Researcher: The target is a SnoaL-like domain-containing protein from Actinomycetes.

Target sequence: MSLSHDDKLAIQELSNSHTRHLDNHDVEAWAGCWVPDGQFIATYGTFTGHDAIKEFIRGHIAAGKEDGARHVMTNYVIEGDGDQATVYCLVVKLQVEEPPFIIASGVYNDVVVRTSDGWKFQSRQLDVDKGVFARAEQAAGALR

Starting binder sequence: MPKYFIKRVKYLFSSAVDLMKGRVFNGDVDLDEIDDDDLEELLDDYLDAASDYLKERFPDIVENDGEAEDAIEEYYDNARDEFREYVRELRRR

Modelled complex:
């Protein structure tokens, strides 16, 4: 059974709302986008369950890593059936104070599931583009 | 010194340390195999990439005000401390 057009729209709304919650520093709503045992798979850690996910993002926000930030989500590819889907999209993180600049870019690869409360993340994986650090990545590969 | 420069400094060093942590987390850098001097050298490659970029991209700010260079040095050191704490936490496991 394939996903309906309404399902694909609802899944995009989940992903967009999730990012809006982060931009508003709304930790409860942000974490609420996952199922209770869902995972956030970040660059340097995997956080399982709402408590671990909230603890991660609270620390991230407290360190100022979301100050003046806003995210743009685009280029969705959504595949699955009526109960489960994979979601691919691009993310661009912007600092929006004058003059604005791009903080980072990357890719989300997600698994979403239908629940009685709508679509939720089972997992959300972020892969951040290397940017100016591509040379450091090469040097590490040549170490020794 | 413009507010956006401080934010550029902060975000660039944050990215540097997160990517270096990622190399450890993904197993590309094996904490059981690498000696501490090599680990610090690798970290410095990331932090130097951030520092060099800022100096190259904002030469007027950096050349004309010691506060800008002080900010770069501060966030460099903060990122180093953040990485060292991450390694300590992993080694406790």
């Amino acid at each position: 059974m394939s996903l309906s057009h309404d399902d694909k729209l609802a899944i995009q709304e989940l992903s967009n709302s999730h990012t809006r919650h982060l931009d508003n520093h709304d930790v409860e709503a942000w974490a609420g986008c996952w199922v209770p045992d869902g995972q956030f798979i970040a660059t340097y850690g995997t956080f399982t369950g709402h408590d671990a996910i909230k603890e991660f993002i609270r620390g991230h926000i407290a360190a100022g890593k979301e100050d003046g930030a806003r995210h743009v989500m685009t280029n969705y590819v959504i595949e699955g059936d009526g109960d489960q889907a994979t979601v691919y999209c691009l993310v661009v993180k912007l600092q929006v104070e004058e003059p604005p600049f791009i903080i980072a870019s990357g890719v989300y690869n997600d698994v979403v599931v239908r629940t009685s409360d709508g679509w939720k993340f089972q997992s959300r994986q972020l892969d951040v583009d290397k940017g100016v650090f591509a040379r450091a990545e090469q040097a590490a590969g040549a170490l020794r | 010194m413009p507010k956006y420069f401080i934010k550029r400094v902060k975000y660039l060093f944050s990215s540097a340390v997160d990517l270096m942590k990622g190399r450890v987390f993904n197993g590309d850098v094996d904490l059981d195999e690498i000696d501490d001097d090599d680990l610090e050298e690798l970290l410095d490659d990331y932090l130097d990439a951030a520092s060099d970029y800022l100096k190259e991209r904002f030469p007027d700010i950096v050349e004309n005000d010691g506060e800008a260079e002080d900010a770069i040095e501060e966030y460099y050191d903060n990122a180093r401390d953040e990485f060292r704490e991450y390694v300590r936490e992993l080694r406790r496991r």

Modeller: All the structures and binding outcomes here are predictions, with no experimental measurements behind them.

Researcher: In the binder's first helix, Leu12 rests on target Phe133 and Ser14 grazes target Lys65. Does L12I/S14R make the binder stickier?

Modeller: No, it is predicted to be less sticky. Ile12 keeps the Phe133 contact, while Arg14 lies against Lys65 and hydrogen-bonds to the backbone of target Ala63. However, binder Lys10 loses its links to target Gly64 and Asp67. The long arginine may disturb its neighbours, though neither mutation is tested alone. The starting design stays.

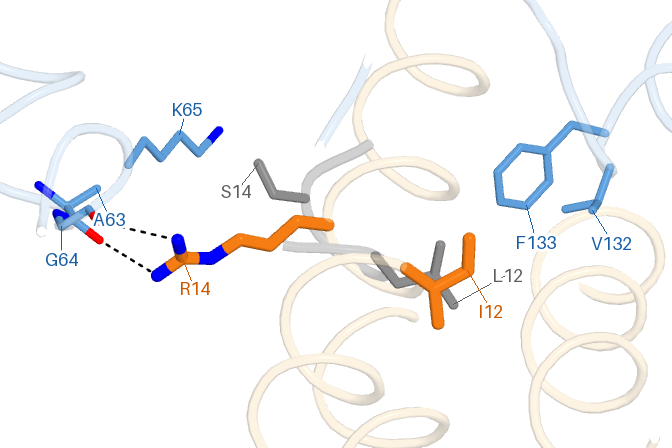
L12I/S14R near target Ala63, Lys65 and Phe133, with old side chains gray, new ones orange and target residues blue. Dashes in these pictures mark polar contacts in a single prediction; the discussion ignores those that don't recur across predictions.

Researcher: Binder Arg23 only brushes target Glu137, and binder Glu82, in the fourth helix, forms a salt bridge with target Lys65. Is binding impaired by R23Q/E82M?

Modeller: No, predicted binding is preserved, but a tie isn't carried forward. Gln23 hydrogen-bonds to Glu137 and meets target Ala140, while Met82 makes no lasting contact. Either the salt bridge is dispensable or the glutamine makes up for it.

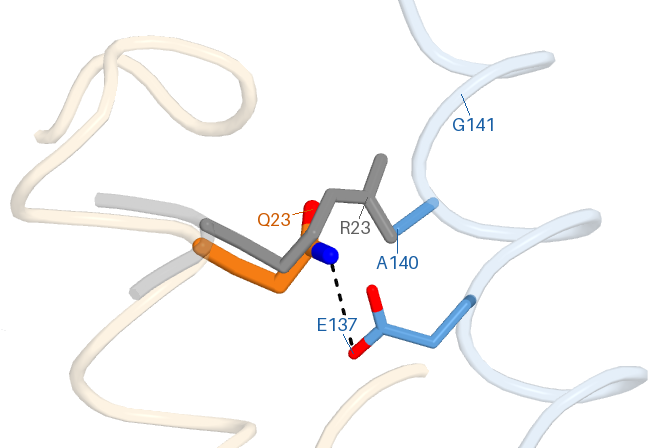
R23Q beside target Glu137, Ala140 and Gly141.

Researcher: Binder Leu19 sits against target Lys130 and Phe133. Any binding benefit from L19M/R23I, which also replaces the loosely engaged Arg23?

Modeller: No benefit and no harm are predicted, so the pair is set aside. Met19 keeps those contacts and adds target Val128, while Ile23 hardly reaches target Glu137. Methionine seems a reasonable hydrophobic substitute for leucine here.

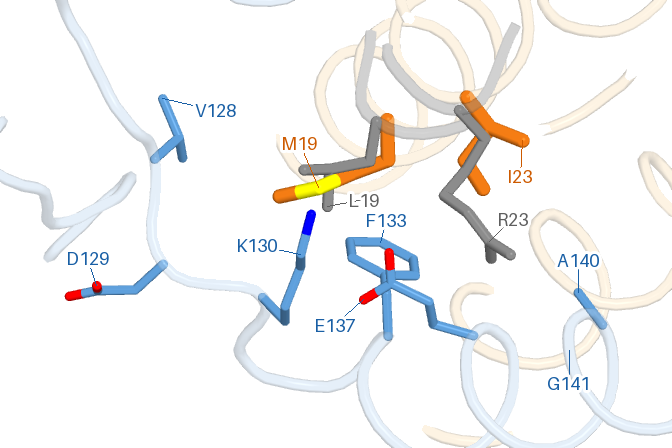
L19M/R23I with target Val128, Lys130, Phe133 and Glu137.

Researcher: Binder Asp18 touches target Tyr44 and pairs with target Lys65. Ala50, in the binder's second helix, touches target Phe133. Say whether D18E/A50R hurts or helps binding.

Modeller: It hurts in the prediction. Glu18 retains the aspartate's contacts, and Arg50 adds a salt bridge to target Glu137. But binder Ser15, Ala16 and Leu19 all lose Phe133, suggesting that the new charge pair cannot repay the first helix's lost packing around that ring.

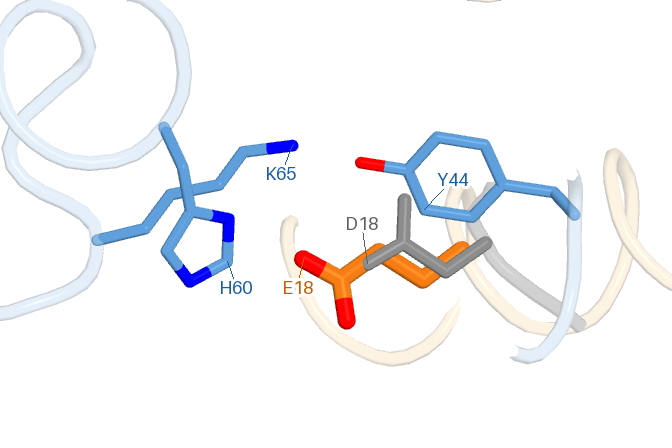
D18E beside target Tyr44, His60 and Lys65.

Researcher: Binder Arg8 lies on target Phe101, and binder Phe25 on target Tyr44 and Gly45. Does R8L/F25L make the binder stickier?

Modeller: No, less sticky, as modelled. Leu8 only skims target Ile103, and Leu25 scarcely meets Tyr44. Binder Lys10 also lets go of target Gly64 and Asp67. Leucine is hydrophobic, but it probably lacks the reach of arginine and the broad face of phenylalanine.

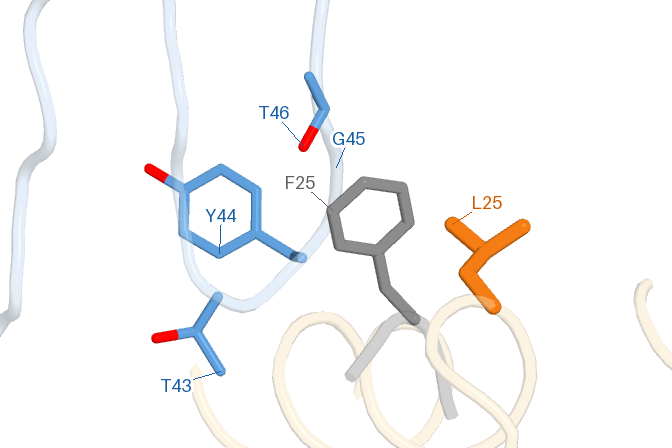
F25L near target Tyr44, Gly45 and Thr46.

Researcher: Binder Tyr11 nestles among target Lys65, Gln95, Phe101 and Ile103, hydrogen-bonding to the target backbone at Lys65 and Asp67. Binder Arg8 shares Phe101. Is binding impaired by R8K/Y11Q?

Modeller: Yes, it is predicted to be impaired. Lys8 still meets Phe101, but Gln11 keeps only Phe101 and Ile103, without the backbone bonds. Losing tyrosine is the likelier cause, since its ring can fill the space while holding a hydroxyl near the target backbone.

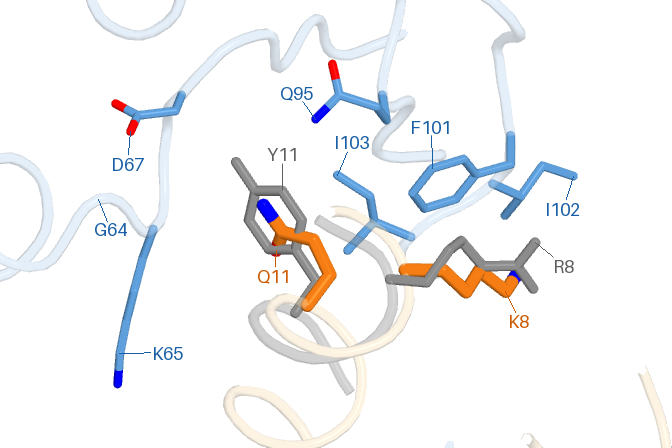
R8K/Y11Q among target Lys65, Asp67, Gln95, Phe101 and Ile103.

Researcher: Binder Tyr86 leans on target Tyr44 and hydrogen-bonds to its backbone, while binder Ala50 touches target Phe133. Any binding benefit from A50F/Y86D?

Modeller: None. It's a large predicted liability. Phe50 contacts target Val132, Phe133 and Ala136, but Asp86 has no stable partner, and the binder shifts on the target. The lost tyrosine, the added bulk at position 50, or both could be responsible.

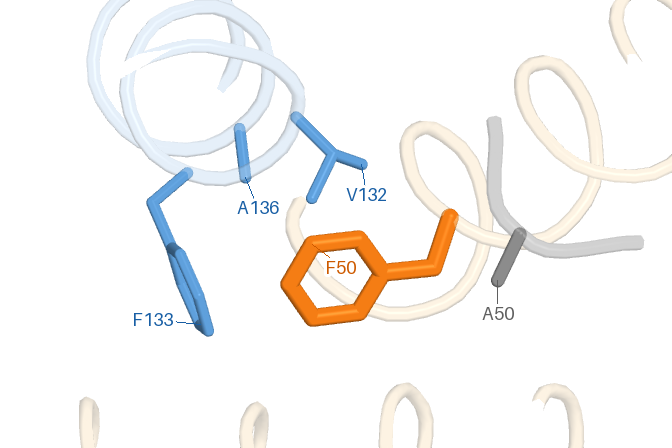
A50F beside target Val132, Phe133 and Ala136.

Researcher: Binder Lys7 forms a salt bridge with target Glu97 and touches target Phe101. Binder Ser15 meets target Phe133. Say whether K7R/S15M hurts or helps.

Modeller: It helps predicted binding, and this becomes the best design so far. Arg7 keeps the lysine's partners, adds target Gln95 and hydrogen-bonds to the backbone of target Glu98. Met15 reaches target Lys130 as well as Phe133. Arginine's broad charged group plausibly suits this acidic loop, though this step doesn't separate the mutations.

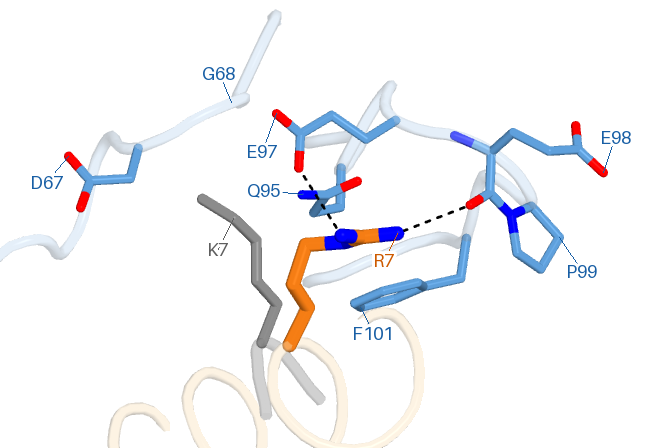
K7R with target Gln95, Glu97, Glu98 and Phe101.

Researcher: In that design, binder Arg23 makes a salt bridge and a backbone hydrogen bond with target Glu137, and binder Tyr86 still holds target Tyr44. Does adding R23E/Y86V make it stickier?

Modeller: No, it is expected to be less sticky. Glu23 touches target Ala140 but puts a negative charge near Glu137, which binder Tyr46 also stops contacting. Val86 doesn't hold Tyr44. Charge repulsion and the missing aromatic ring may both contribute.

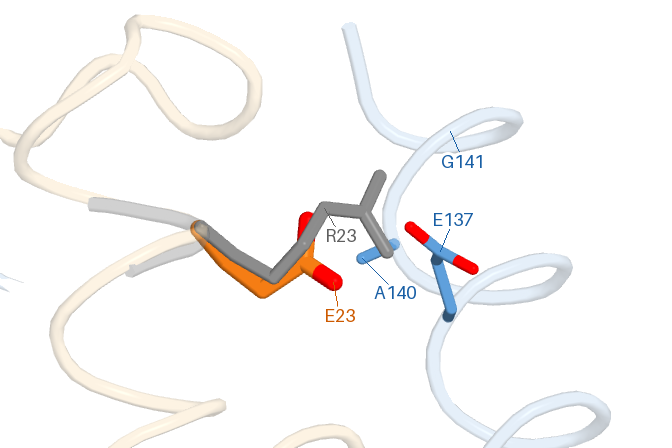
R23E near target Glu137, Ala140 and Gly141.

Researcher: Is binding impaired by E82K/Y86I, which replaces the fourth helix's partners for target Lys65 and Tyr44?

Modeller: Yes, severely, according to the prediction. Neither Lys82 nor Ile86 keeps a steady hold on the target. Removing Glu82 is tolerated in the R23Q/E82M step, whereas every step replacing Tyr86 fares worse. That points toward the tyrosine, although reversing the charge at position 82 may add to the damage.

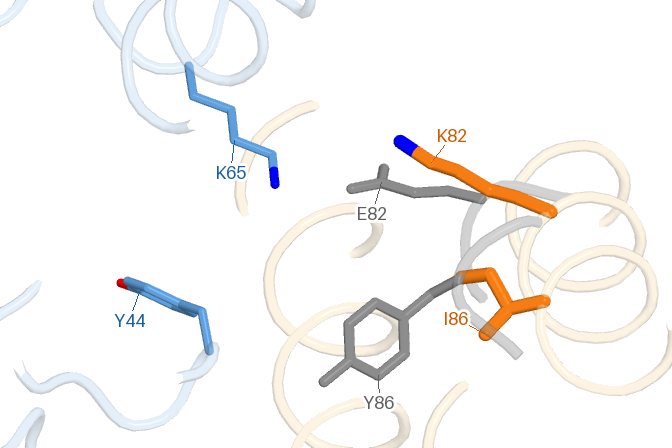
E82K/Y86I with target Tyr44 and Lys65.

Researcher: Binder Tyr46 lies along target Phe133, Ala136 and Glu137 and, like binder Arg23, hydrogen-bonds to that glutamate. Any binding benefit from R23Y/Y46F?

Modeller: No computed benefit, and no harm, so the best design so far stands. Phe46 keeps Phe133 and Ala136, while Tyr23 hydrogen-bonds to Glu137 and touches target Ala140. The new hydroxyl may compensate for the one removed.

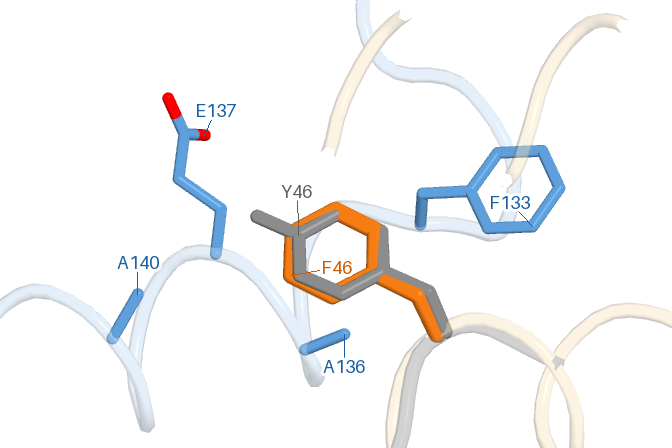
Y46F beside target Phe133, Ala136 and Glu137.

Researcher: Binder Phe25 covers target Tyr44, Gly45 and Thr46, while binder Asp45 just grazes target Ala136, Ala139 and Leu143. Say whether F25M/D45I hurts or helps.

Modeller: It hurts modelled binding. Ile45 settles against the residues that aspartate grazes, but Met25 retains only Tyr44. Binder Lys21 also loses Tyr44, and binder Tyr46 loses target Phe133. As with leucine, the reduced coverage suggests that position 25 prefers a flat ring, though Ile45 could share the blame.

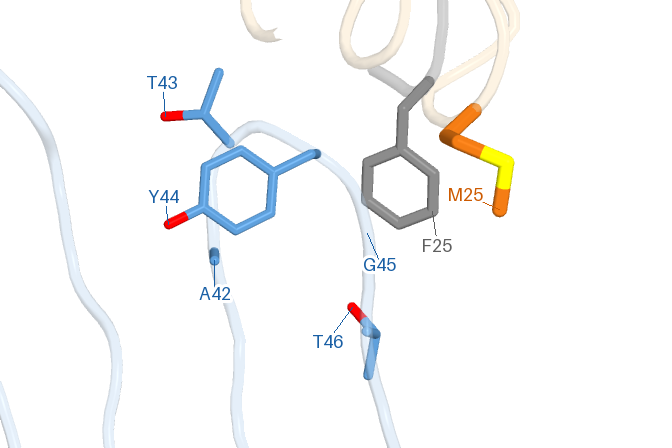
F25M near target Tyr44, Gly45 and Thr46.

Researcher: Binder Met15 touches target Lys130 and Phe133, and binder Ala49 also meets Phe133. Does M15G/A49S make the binder stickier?

Modeller: No, about equally sticky in the prediction, and it isn't kept. Ser49 maintains its contact, while Gly15 hardly meets Phe133. Losing a whole side chain so cheaply hints that Arg7 supplies most of the earlier gain, although A49S clouds the comparison.

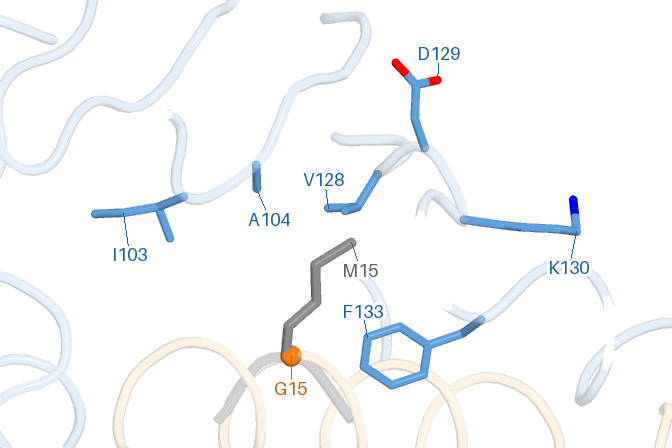
M15G with target Ile103, Lys130 and Phe133.

Researcher: Binder Asp18 and Arg23 form salt bridges with target Lys65 and Glu137, respectively. Is binding impaired by D18F/R23Y?

Modeller: Yes, predicted binding is impaired. Phe18 contacts target Thr43, Tyr44 and Val128, and Tyr23 hydrogen-bonds to the backbone of target Gly141, but the salt bridges disappear. Binder Met15 also leaves target Lys130 and Phe133. Since R23Y is tolerated alongside Y46F, replacing the small, charged Asp18 is the likelier problem.

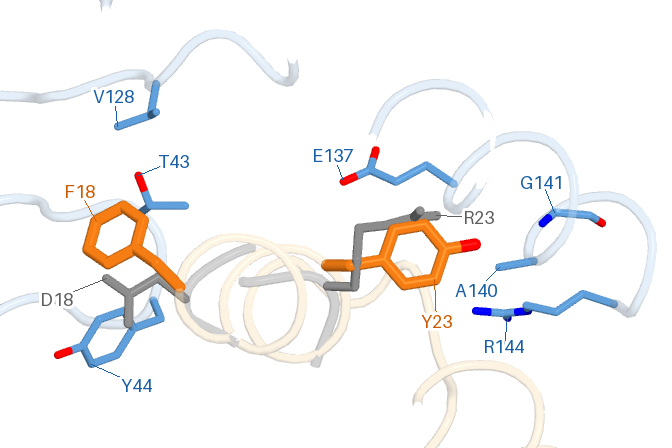
D18F/R23Y among target Tyr44, Val128, Glu137 and Gly141.

Researcher: Binder Asn26 has no regular target partner, and binder Ala50 rests on target Phe133. Any binding benefit from N26K/A50M?

Modeller: Yes, a predicted benefit, so these join K7R/S15M in the best design so far. Met50 spans target Phe133, Arg135 and Ala136. Binder Met15 gains target Ile103 and Ala104, and binder Leu19 gains target Val128, although binder Tyr46 loses Phe133. Lys26 merely brings a like charge near target Lys130, so improved packing is the more plausible explanation. Flexible, uncharged methionine may fit where arginine and phenylalanine struggle, but each comes with a different companion mutation.

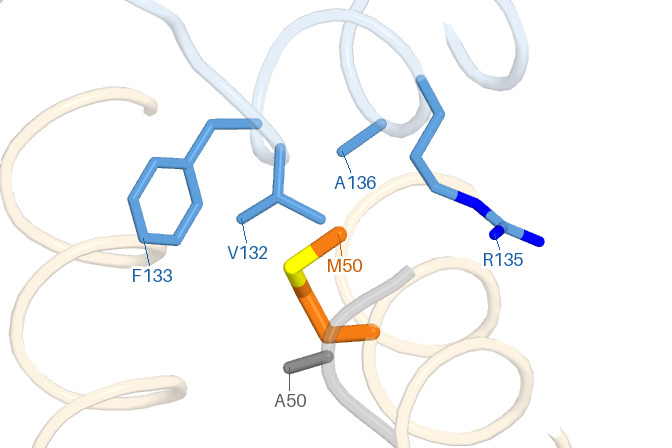
A50M beside target Phe133, Arg135 and Ala136.

Researcher: Binder Asp45 now touches target Ala140, while Asp28, in a binder loop, has no lasting target contact. Say whether D28K/D45L hurts or helps.

Modeller: It hurts predicted binding badly. Lys28 makes a backbone hydrogen bond with target Arg144, and Leu45 meets target Ala139 and Leu143. Elsewhere, binder Arg7 loses its bond to target Glu98, and both it and binder Tyr11 lose target Phe101. The new local contacts don't explain those distant losses.

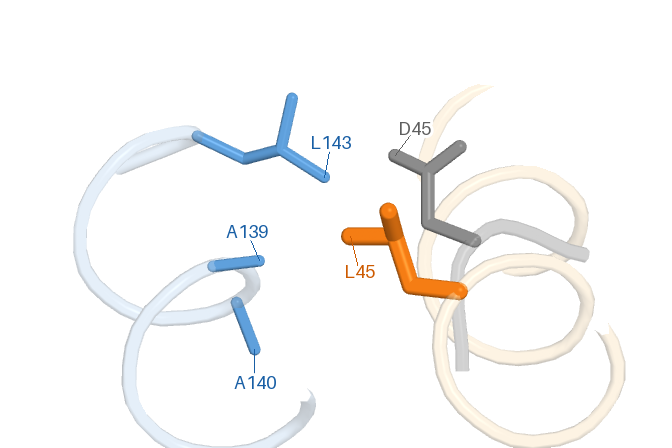
D45L near target Ala139, Ala140 and Leu143.

Researcher: Which design comes out best overall?

Modeller: The one carrying K7R/S15M/N26K/A50M, which has a confidently modelled interface and is predicted to bind better than the starting design.

Its sequence: MPKYFIRRVKYLFSMAVDLMKGRVFKGDVDLDEIDDDDLEELLDDYLDAMSDYLKERFPDIVENDGEAEDAIEEYYDNARDEFREYVRELRRR

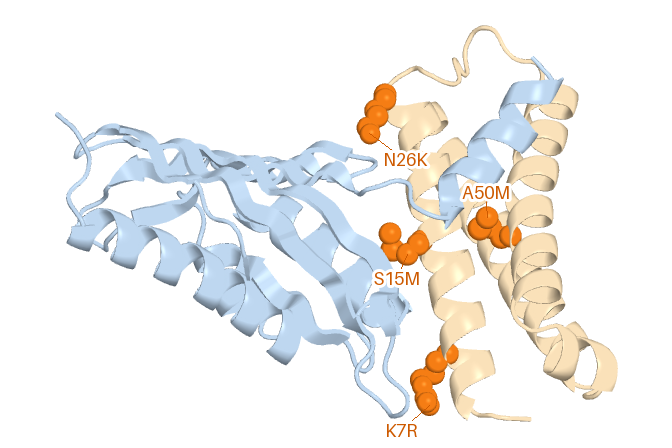
The whole final complex, with the target pale blue, the binder pale orange and the K7R/S15M/N26K/A50M side chains as orange spheres.

Researcher: What does this target want from a binder?

Modeller: Because the mutations come in pairs, individual preferences are inferences. In the binder's first helix, the predictions favor arginine at 7 for the target loop around Glu97, and tyrosine at 11 for combined packing and backbone bonding, with Arg8 and Lys10 keeping their contacts. Around target Tyr44 and Lys65, they favor a short acid at binder position 18, phenylalanine at 25 and tyrosine at 86. Target Phe133 appears to want hydrophobic cover from binder Leu12, Ala16, Leu19 and a flexible methionine at 50. Binder positions 15, 23, 46, 49 and 82 tolerate some change.

The predictions argue against removing the rings at binder positions 11, 25 and 86, placing an acid at 23 beside target Glu137, and possibly putting branched hydrophobic side chains at 45. They favor added contacts when the binder also keeps its hold around target Tyr44, Lys65, Phe101 and Phe133.